Side-chain changes in an antibody against a ribonuclease P protein

An aspartate at the end of a helix, flanked by basic and aromatic residues, marked this site on the ribonuclease P protein component from Atribacterota. The binder was an antibody Fv. All structures and binding effects described here were predicted by computation, and none was measured.

Target sequence: MMETLKSKKDFDRIFSDGKKVDLPPIRMWFFEKESGFLRVCFVGRSKKAVCRNRIKRRLREAFRQHFYDRFREKSVDVIFFSDERLLDEDFKVIIEKMSKLLEENLG

Starting design: VH: EVQLVQSGAEVKKPGSSVKVSCKASGGNFRKYQDSWVRQAPGQGLEWMGVINHKRGTINYAQKFQGRVTITADESTSTAYMELSSLRSEDTAVYYCARKDIGENRFWYWGQGTLVTVSS VL: NFMLTQPHSVSESPGKTVTISCTRSSGDDLYAVVQWYQQRPGSAPTTVIYEDDERPSGVPDRFSGSIDSSSNSASLTISGLKTEDEADYYCQSLDPLLSHYVFGGGTKLTVL

Co-folded model of the target and the binder:
């Protein structure tokens, strides 16, 4: 079970005080905290709600299946963001890009 | 309580550069991030960029990308903002503003530094 | 482009209540909090509200902040107006996509 961000203040803190890293079409913000464990959130940008939910689900499943167990005890808050370009990506490519983002910044 | 003291007023010629300092007293330098904000005469507040002292990372407003350089010296608890290729429209009061990393959104403001650009 | 829109000026009599609005140009951006700053002539800005509705120590409780998500706006409300409340007021928030801070254009409050 992955802990997620719960409040507007949590999102604001990560977006403002965290580090932004781009590997298109994926963007990752992360904020290293003094205590606690991983919280992760997935954001999709689209004019259509169905597309936003599909983007979020693809990011979430890539992280849950391949990275959660390795990172779950790190004291970090993470936001993964993408847009409709993600819907055209092969799932293996999403995993590879997410791996690079995580290993180079949190690994 | 954090106190921020900025360098004194400056008069500059067009085409030159200015470097404004912001020295902090109190607090732990690495717990903070410092933004630079300017205000032209009779105008509103305009954010220029930020340095995160914990990570050493810097983010610039797009308008100032390429002309602004933000730096810091931890040993003196001082942040710096340098603006190059000055024009008359860069005449403004330049503020540094500090906030806690990760804890709250309260900003502590320096007293401001008037930079006048005139031929 | 993300913008914050404020009225240019508002006025009201001493003892009355005034509300200053701050409207975001982006649609349903729910990821950023709003700060409010007071600036008197010749002085640096000071925080009167942070994180939508939090009041710093030393700021009177007649200052309050609120959010109206349906109109994508924030409000600063000052009750029991005093002549010393006459100042410029700025809202500020974050553009989360750029991680850039953005200020509203400012509102001049006149207390007549």
């Amino acid at each position: 079970m992955m802990e997620t961000l719960k409040s507007k203040k949590d999102f604001d803190r990560i977006f403002s005080d965290g580090k932004k890293v781009d590997l298109p079409p994926i963007r990752m913000w992360f904020f290293e905290k003094e205590s606690g464990f991983l919280r992760v959130c997935f954001v999709g940008r689209s004019k259509k709600a169905v597309c936003r939910n599909r983007i979020k689900r693809r990011l979430r499943e890539a992280f849950r299946q391949h990275f959660y167990d390795r990172f779950r005890e790190k004291s970090v808050d993470v936001i993964f963001f993408s847009d409709e370009r993600l819907l055209d990506e092969d799932f293996k490519v999403i995993i590879e890009k997410m791996s690079k983002l995580l290993e180079e910044n949190l690994g | 309580e954090v106190q921020l003291v900025q360098s004194g007023a400056e008069v500059k010629k067009p085409g030159s550069s200015v470097k404004v300092s912001c020295k902090a007293s109190g607090g732990n330098f690495r717990k903070y991030q410092d933004s630079w904000v300017r205000q032209a005469p009779g105008q509103g507040l305009e954010w220029m960029g930020v340095i995160n002292h914990k990570r050493g990372t810097i983010n610039y407003a797009q308008k100032f990308q390429g002309r602004v350089t933000i730096t810091a010296d931890e040993s003196t608890s001082t942040a710096y903002m340098e603006l190059s290729s000055l024009r008359s429209e860069d005449t403004a009061v330049y503020y540094c503003a500090r906030k806690d990393i990760g804890e709250n959104r309260f900003w502590y403001w320096g007293q401001g530094t008037l930079v006048t650009v005139s031929s | 482009n993300f913008m914050l829109t404020q009225p240019h000026s508002v006025s009201e009599s001493p003892g009355k209540t005034v509300t200053i609005s701050c409207t975001r140009s982006s649609g349903d951006d729910l990821y950023a909090v709003v700060q409010w700053y007071q600036q008197r002539p010749g002085s640096a800005p000071t925080t009167v509200i942070y994180e939508d509705d939090e009041r710093p120590s030393g700021v009177p409780d007649r200052f309050s902040g609120s959010i109206d998500s349906s109109s994508n706006s924030a409000s600063l409300t000052i009750s029991g107006l005093k002549t010393e409340d006459e100042a410029d007021y700025y809202c500020q928030s974050l553009d989360p996509l750029l991680s850039h801070y953005v200020f509203g254009g400012g509102t001049k409050l006149t207390v007549l």

Binder residues carry H: or L: for the heavy or light chain and are numbered sequentially along each; target residues have no prefix. At the start, the heavy chain gathered around that aspartate, D17, while the light chain faced K8, K9, D12 and an aromatic patch around F15. Each variant was made from, and compared with, the best design so far, called the working design.

The first variant was H:R105Y/L:V33Y. In CDR-H3, H:R105 had formed salt bridges with D12 and D17 and lain against R13; in CDR-L1, L:V33 had touched K8, K9 and D12. The variant scored below the working design. Both tyrosines met the helix, but the pose shifted and H:K99 also lost its salt bridge to D17. Leaving the aspartates without positive partners probably contributed.

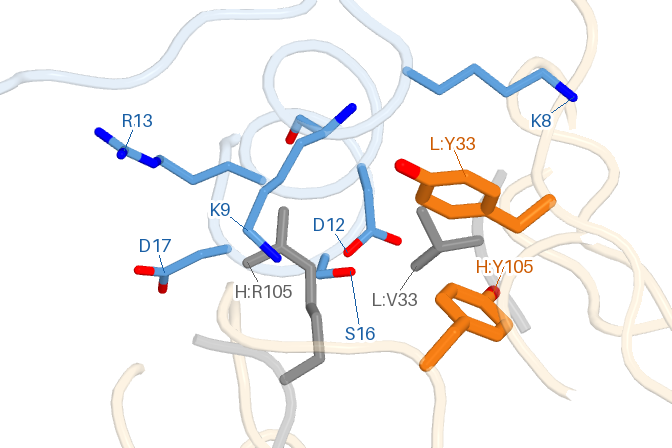
L:V33Y and H:R105Y are shown near K8, K9, D12 and D17, with old side chains gray, new ones orange and target residues blue. Throughout, dashed lines are the polar contacts of just the one model drawn; some don't hold up in repeat predictions, and the text doesn't count them.

In H:I101V/L:Y31E, the CDR-H3 isoleucine had rested on D17 and F31, and the CDR-L1 tyrosine on F11, F15 and V43. This pair was predicted to destabilize the complex. Valine no longer reached F31 and glutamate touched only K8, suggesting a cost from uncovering hydrophobic surface in two places.

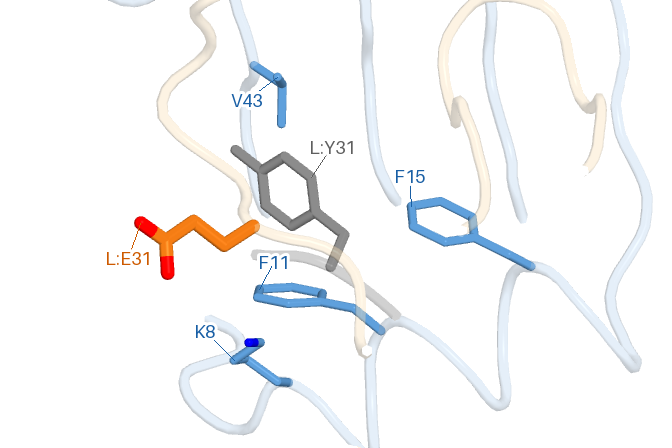
L:Y31E is shown with K8, F11, F15 and V43.

Next, H:Q33Y/L:V33K replaced a CDR-H1 glutamine hydrogen-bonded to D17 and the valine beside K8, K9 and D12. It scored far below the working design. No reliable pose emerged, so contacts could not explain the loss, although a lysine next to two target lysines may have been repelled.

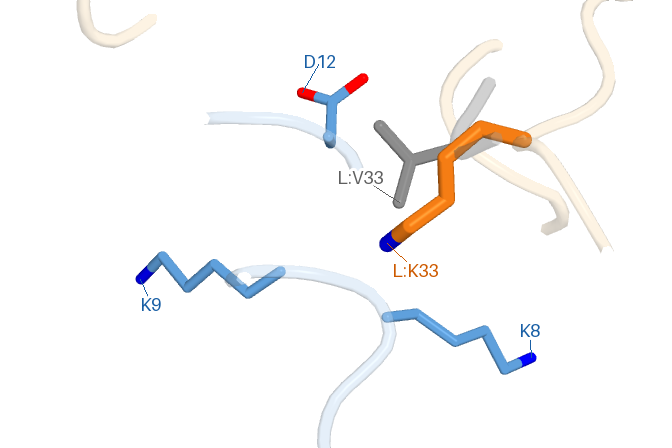
L:V33K is shown with K8, K9 and D12.

H:K54N/H:R105T changed a CDR-H2 lysine bonded to the E32 backbone and the arginine bridging D12 and D17. The prediction was a large destabilization. The binder could not be placed with confidence, but the lack of a positive charge near the aspartates was again a plausible cause.

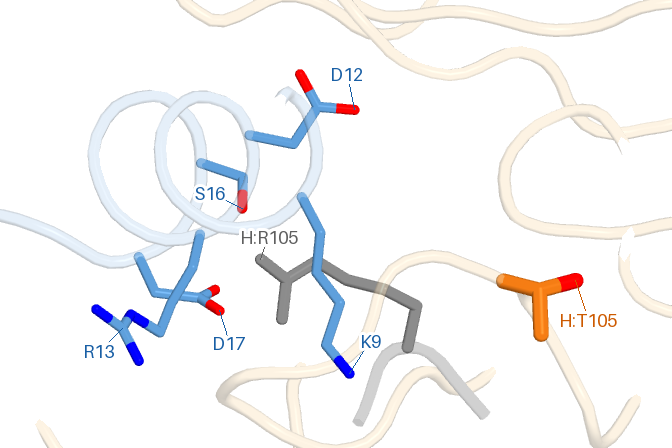
H:R105T is shown with D12, R13 and D17.

In CDR-L3, L:L94N/L:L98W exchanged one leucine seated on F15 and S16 and another that grazed K20. The result scored far below the working design. Asparagine bonded to D12 instead, tryptophan found no lasting partner, and H:N52 and H:K99 let go of D17. Losing the nonpolar support at F15 may have unsettled the wider interface.

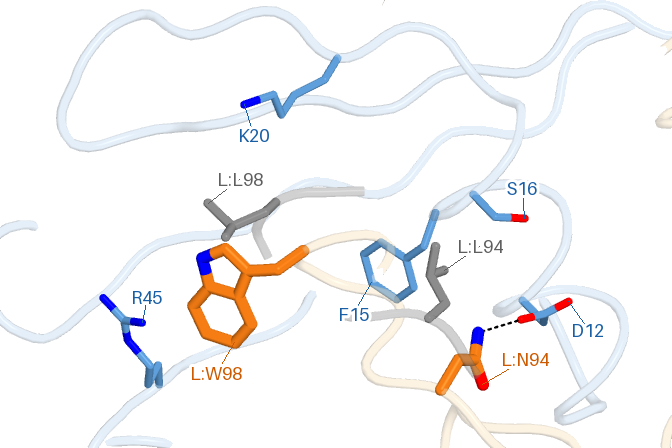
L:L94N and L:L98W are shown with D12, F15, S16 and K20.

H:I101L/H:R105Q altered the isoleucine on D17 and F31 together with the arginine between the aspartates. It was predicted to destabilize the complex severely, and the pose was uncertain. Glutamine can form hydrogen bonds but not salt bridges, which made it a likelier cause than the conservative leucine.

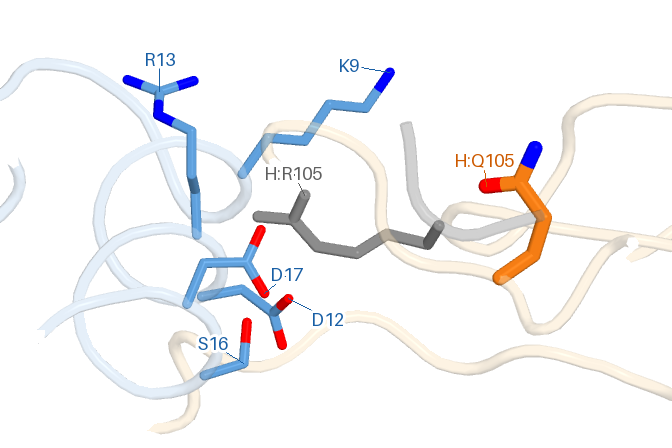
H:R105Q is laid onto the earlier design's pose, near D12, R13 and D17.

Before L:A32Y/L:S99I, the CDR-L1 alanine had only brushed K8 and D12, while the CDR-L3 serine had hydrogen-bonded to W29 and the F15 backbone. This variant scored far below the working design. The tyrosine's backbone bonded to K8, isoleucine leaned on K20, and L:Y31 lost contact with D12 and V43. The added bulk may have displaced both loops.

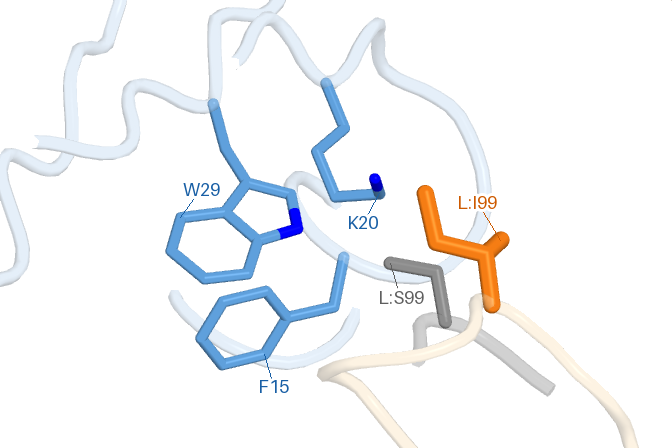
L:S99I is shown with F15, K20 and W29.

H:N104Y/L:P96V involved a CDR-H3 asparagine with no stable target contact and a CDR-L3 proline lying on F15. Predicted to stabilize the complex, it became the working design. Valine stayed on F15 and tyrosine made no lasting contact. The L:D29 backbone gained a bond to K8, while some links to K9 and E32 lapsed, so the contacts did not readily explain the gain.

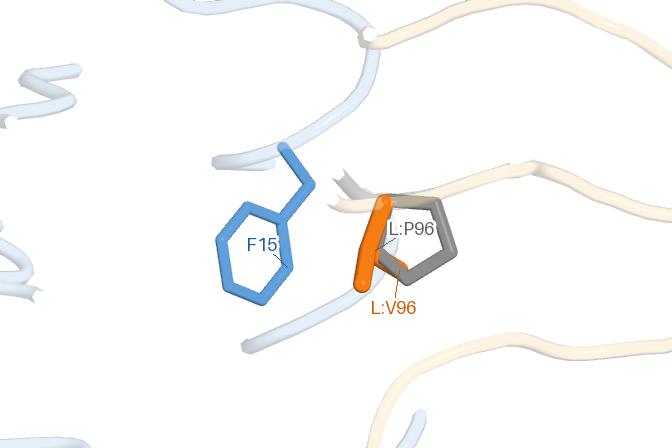
L:P96V is shown with F15.

Within CDR-H3, H:D100R/H:I101L replaced an aspartate at the fringe of D17 and the isoleucine against D17 and F31. The variant scored above the working design, and both changes were kept. Leucine held the same partners and arginine only skimmed D17; elsewhere, H:K54 regained E32, H:T57 met K19, and H:Q33 moved from D17 to the S16 backbone. Reversing a negative charge near D17 may have eased repulsion. Leucine's acceptance here also pointed to H:R105Q as the trouble in its earlier pairing.

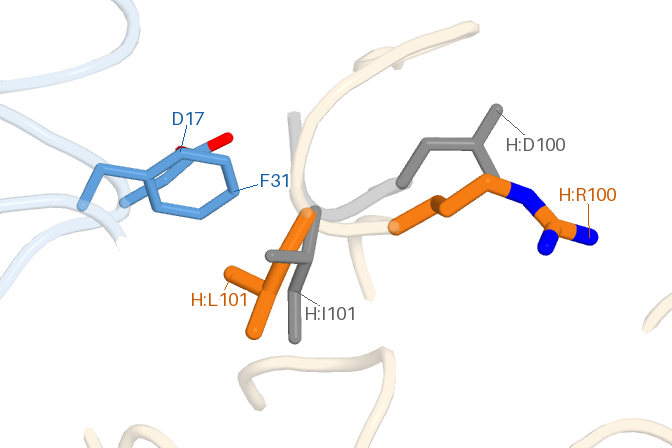
H:I101L and H:D100R are shown with D17 and F31.

H:Q33R/L:V96F then changed that glutamine on S16 and the valine, which by now touched F15 and W29. A large destabilization was predicted. Yet arginine formed a salt bridge with D17, and phenylalanine spread over F15, W29, I79 and F81. Meanwhile H:R55 left K19 and H:G102 lost its bond to R13. The larger side chains may have strained the fit, though the contacts explained little of so large a loss.

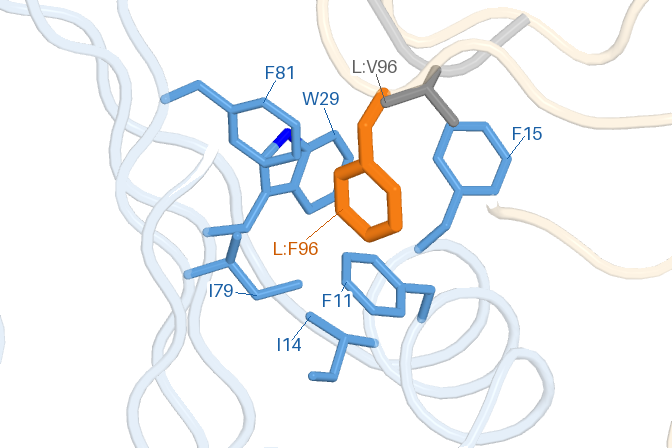
L:V96F is shown with F15, W29, I79 and F81.

In H:G102Q/L:D52Q, the CDR-H3 glycine had bonded through its backbone to R13 and D17, and the CDR-L2 aspartate had paired with K8. The pair scored far below the working design. H:Q102 reached R13, D17 and F31, but H:R105 lost its salt bridge to D17, and L:Q52 scarcely met K8. The new neutral contacts apparently did not repay the lost charge pairs.

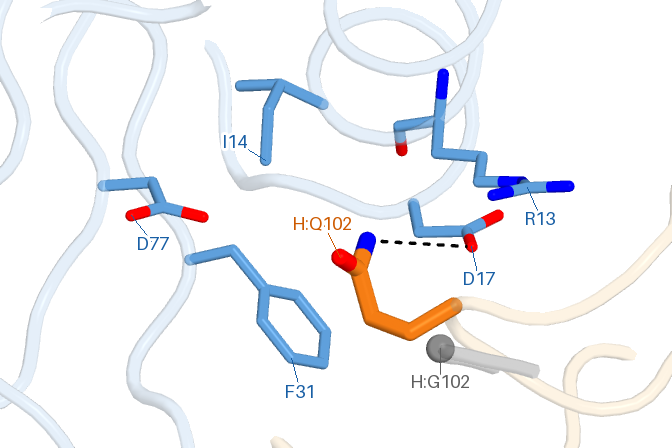
H:G102Q is shown with R13, D17 and F31.

L:E51Q/L:L97Y altered a CDR-L2 glutamate against K9 and a CDR-L3 leucine that touched R45 and F81 while its backbone bonded to K20 and R27. It was predicted to destabilize the complex greatly. Most local contacts survived, apart from the K20 bond, but the heavy chain lost contacts with R13, K19 and F31. The reduced negative charge or the larger ring may have tilted the binder.

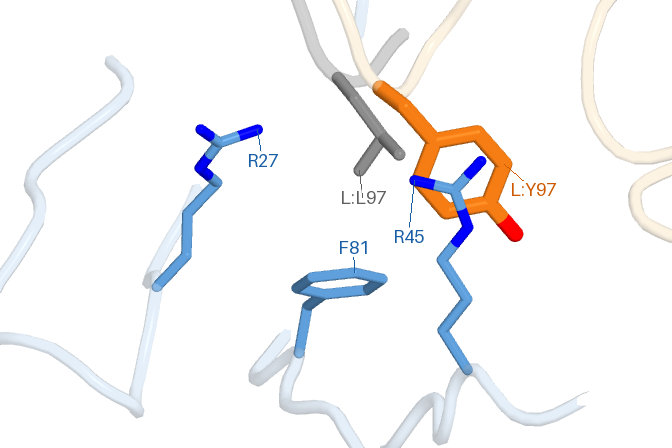
L:L97Y is shown with R27, R45 and F81.

Both CDR-L2 residues changed in L:D53N/L:E54H had formed salt bridges with K9 in the working design. The variant scored below it. Asparagine lost steady contact and histidine only grazed K9. Although L:E51 gained a salt bridge to R13, the lysine seemed to favor acidic neighbors.

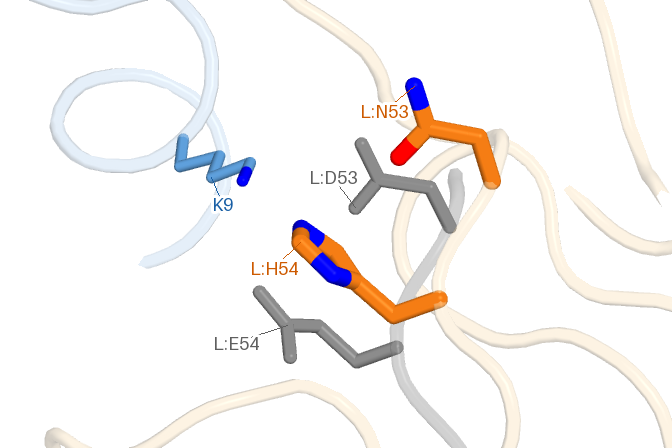
L:E54H and L:D53N are shown with K9.

H:R55Y/L:V96P replaced a CDR-H2 arginine that paired with E32 and lay against F30 and the likewise positive K19, and returned the valine on F15 and W29 to proline. This variant scored above the working design and took its place. Tyrosine covered G18, K19 and F30 and hydrogen-bonded to both the side chain and backbone of E32. H:K54 gained F31, while proline touched only F15. The ring plausibly kept a hold on E32 without repelling K19, though its effect was not isolated.

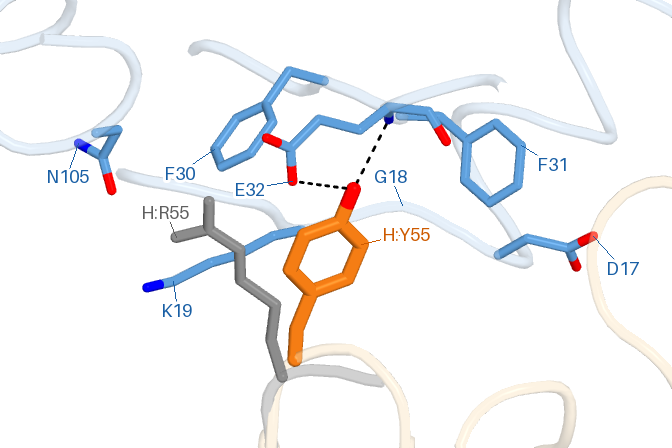
H:R55Y is shown with G18, K19, F30 and E32.

Neither CDR-H2 residue in H:G56R/H:I58T had made steady contact with the target. The variant scored about level with the working design and was not kept. The new side chains also stayed clear of the target, which probably explained the indifference, although the L:L98 backbone gained a bond to K20.

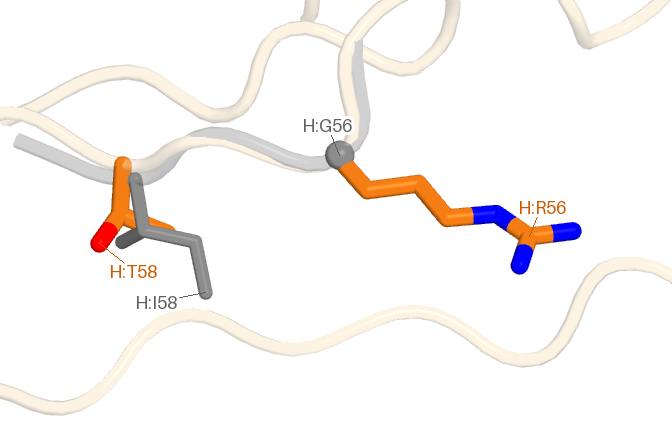
H:G56R and H:I58T are shown with no target residue close enough to draw.

In the same loop, H:N52Y/H:T57E changed an asparagine bonded to the D17 backbone and a threonine resting on K19. Together they were predicted to destabilize the complex sharply. Tyrosine settled on S16 and D17, and glutamate touched K19 without forming a salt bridge. H:K54 lost F31 and H:Y55 lost G18 and F30, as if the new ring had pushed the loop away.

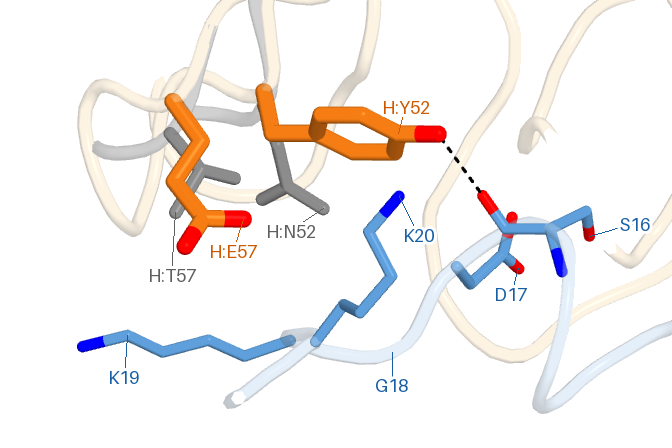
H:N52Y and H:T57E are shown with S16, D17, G18 and K19.

H:G102R/L:Y31L replaced the glycine bonded to R13 and D17 and the tyrosine on F11, F15 and V43. Predicted stability was essentially unchanged, and the working design stayed as it was. Arginine preserved the backbone bonds and added contact with F31. Leucine left the aromatic patch, but L:L30 moved onto F15, perhaps compensating. Since a large residue fitted at H:102, size alone was unlikely to explain the loss with H:G102Q/L:D52Q.

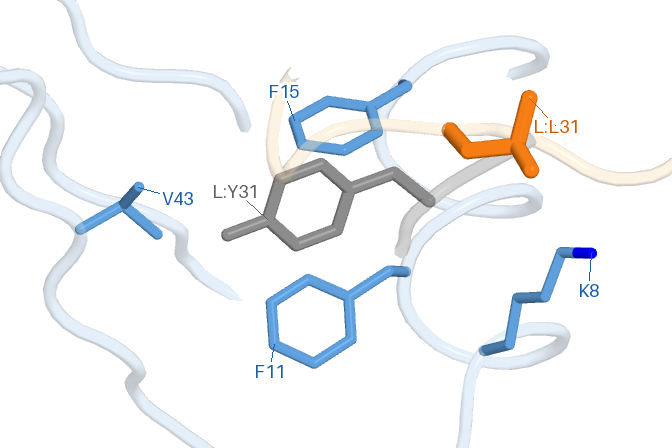
L:Y31L is shown with K8, F11, F15 and V43.

The best design overall carried H:R55Y/H:D100R/H:I101L/H:N104Y, with L:P96 back as it began. It scored far above the starting design, and its interface was predicted with confidence.

Final design: VH: EVQLVQSGAEVKKPGSSVKVSCKASGGNFRKYQDSWVRQAPGQGLEWMGVINHKYGTINYAQKFQGRVTITADESTSTAYMELSSLRSEDTAVYYCARKRLGEYRFWYWGQGTLVTVSS VL: NFMLTQPHSVSESPGKTVTISCTRSSGDDLYAVVQWYQQRPGSAPTTVIYEDDERPSGVPDRFSGSIDSSSNSASLTISGLKTEDEADYYCQSLDPLLSHYVFGGGTKLTVL

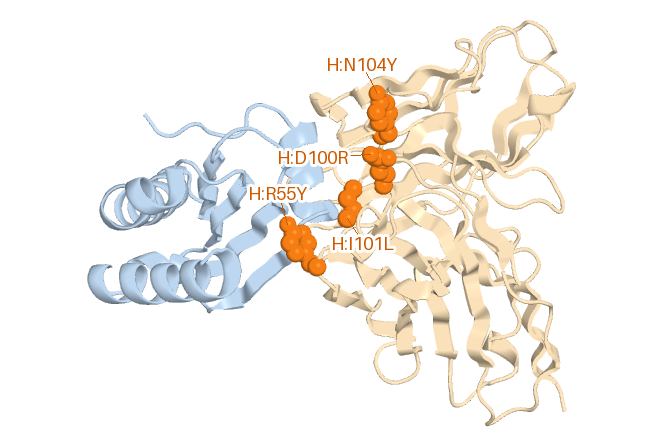
The final complex is shown with the target pale blue, the binder pale orange and side chains that differ from the start as orange spheres.

Because changes always came in pairs, the preferences of single positions remained inferences. The predictions favored matching the helix charge for charge: H:K99 and H:R105 against D17, H:R105 also against D12, and acidic L:D52, L:D53 and L:E54 against K8 and K9. Around S16 and D17 they favored modest polar side chains at H:Q33 and H:N52, with backbone bonds from H:102. On the strand, they favored a neutral, hydrogen-bonding aromatic at H:55 across K19, F30 and E32, and leucine at H:101 reaching F31.

The aromatic patch of F15 and F81 appeared best served by aliphatic residues at L:94, L:96 and L:97, with a hydrophobic CDR-L1 residue helping to cover F15. The predictions argued against neutralizing H:R105 or the CDR-L2 acids, making L:94 polar, and adding bulk at H:33, H:52, L:33, L:96 or L:97, even where a larger side chain made new contacts of its own.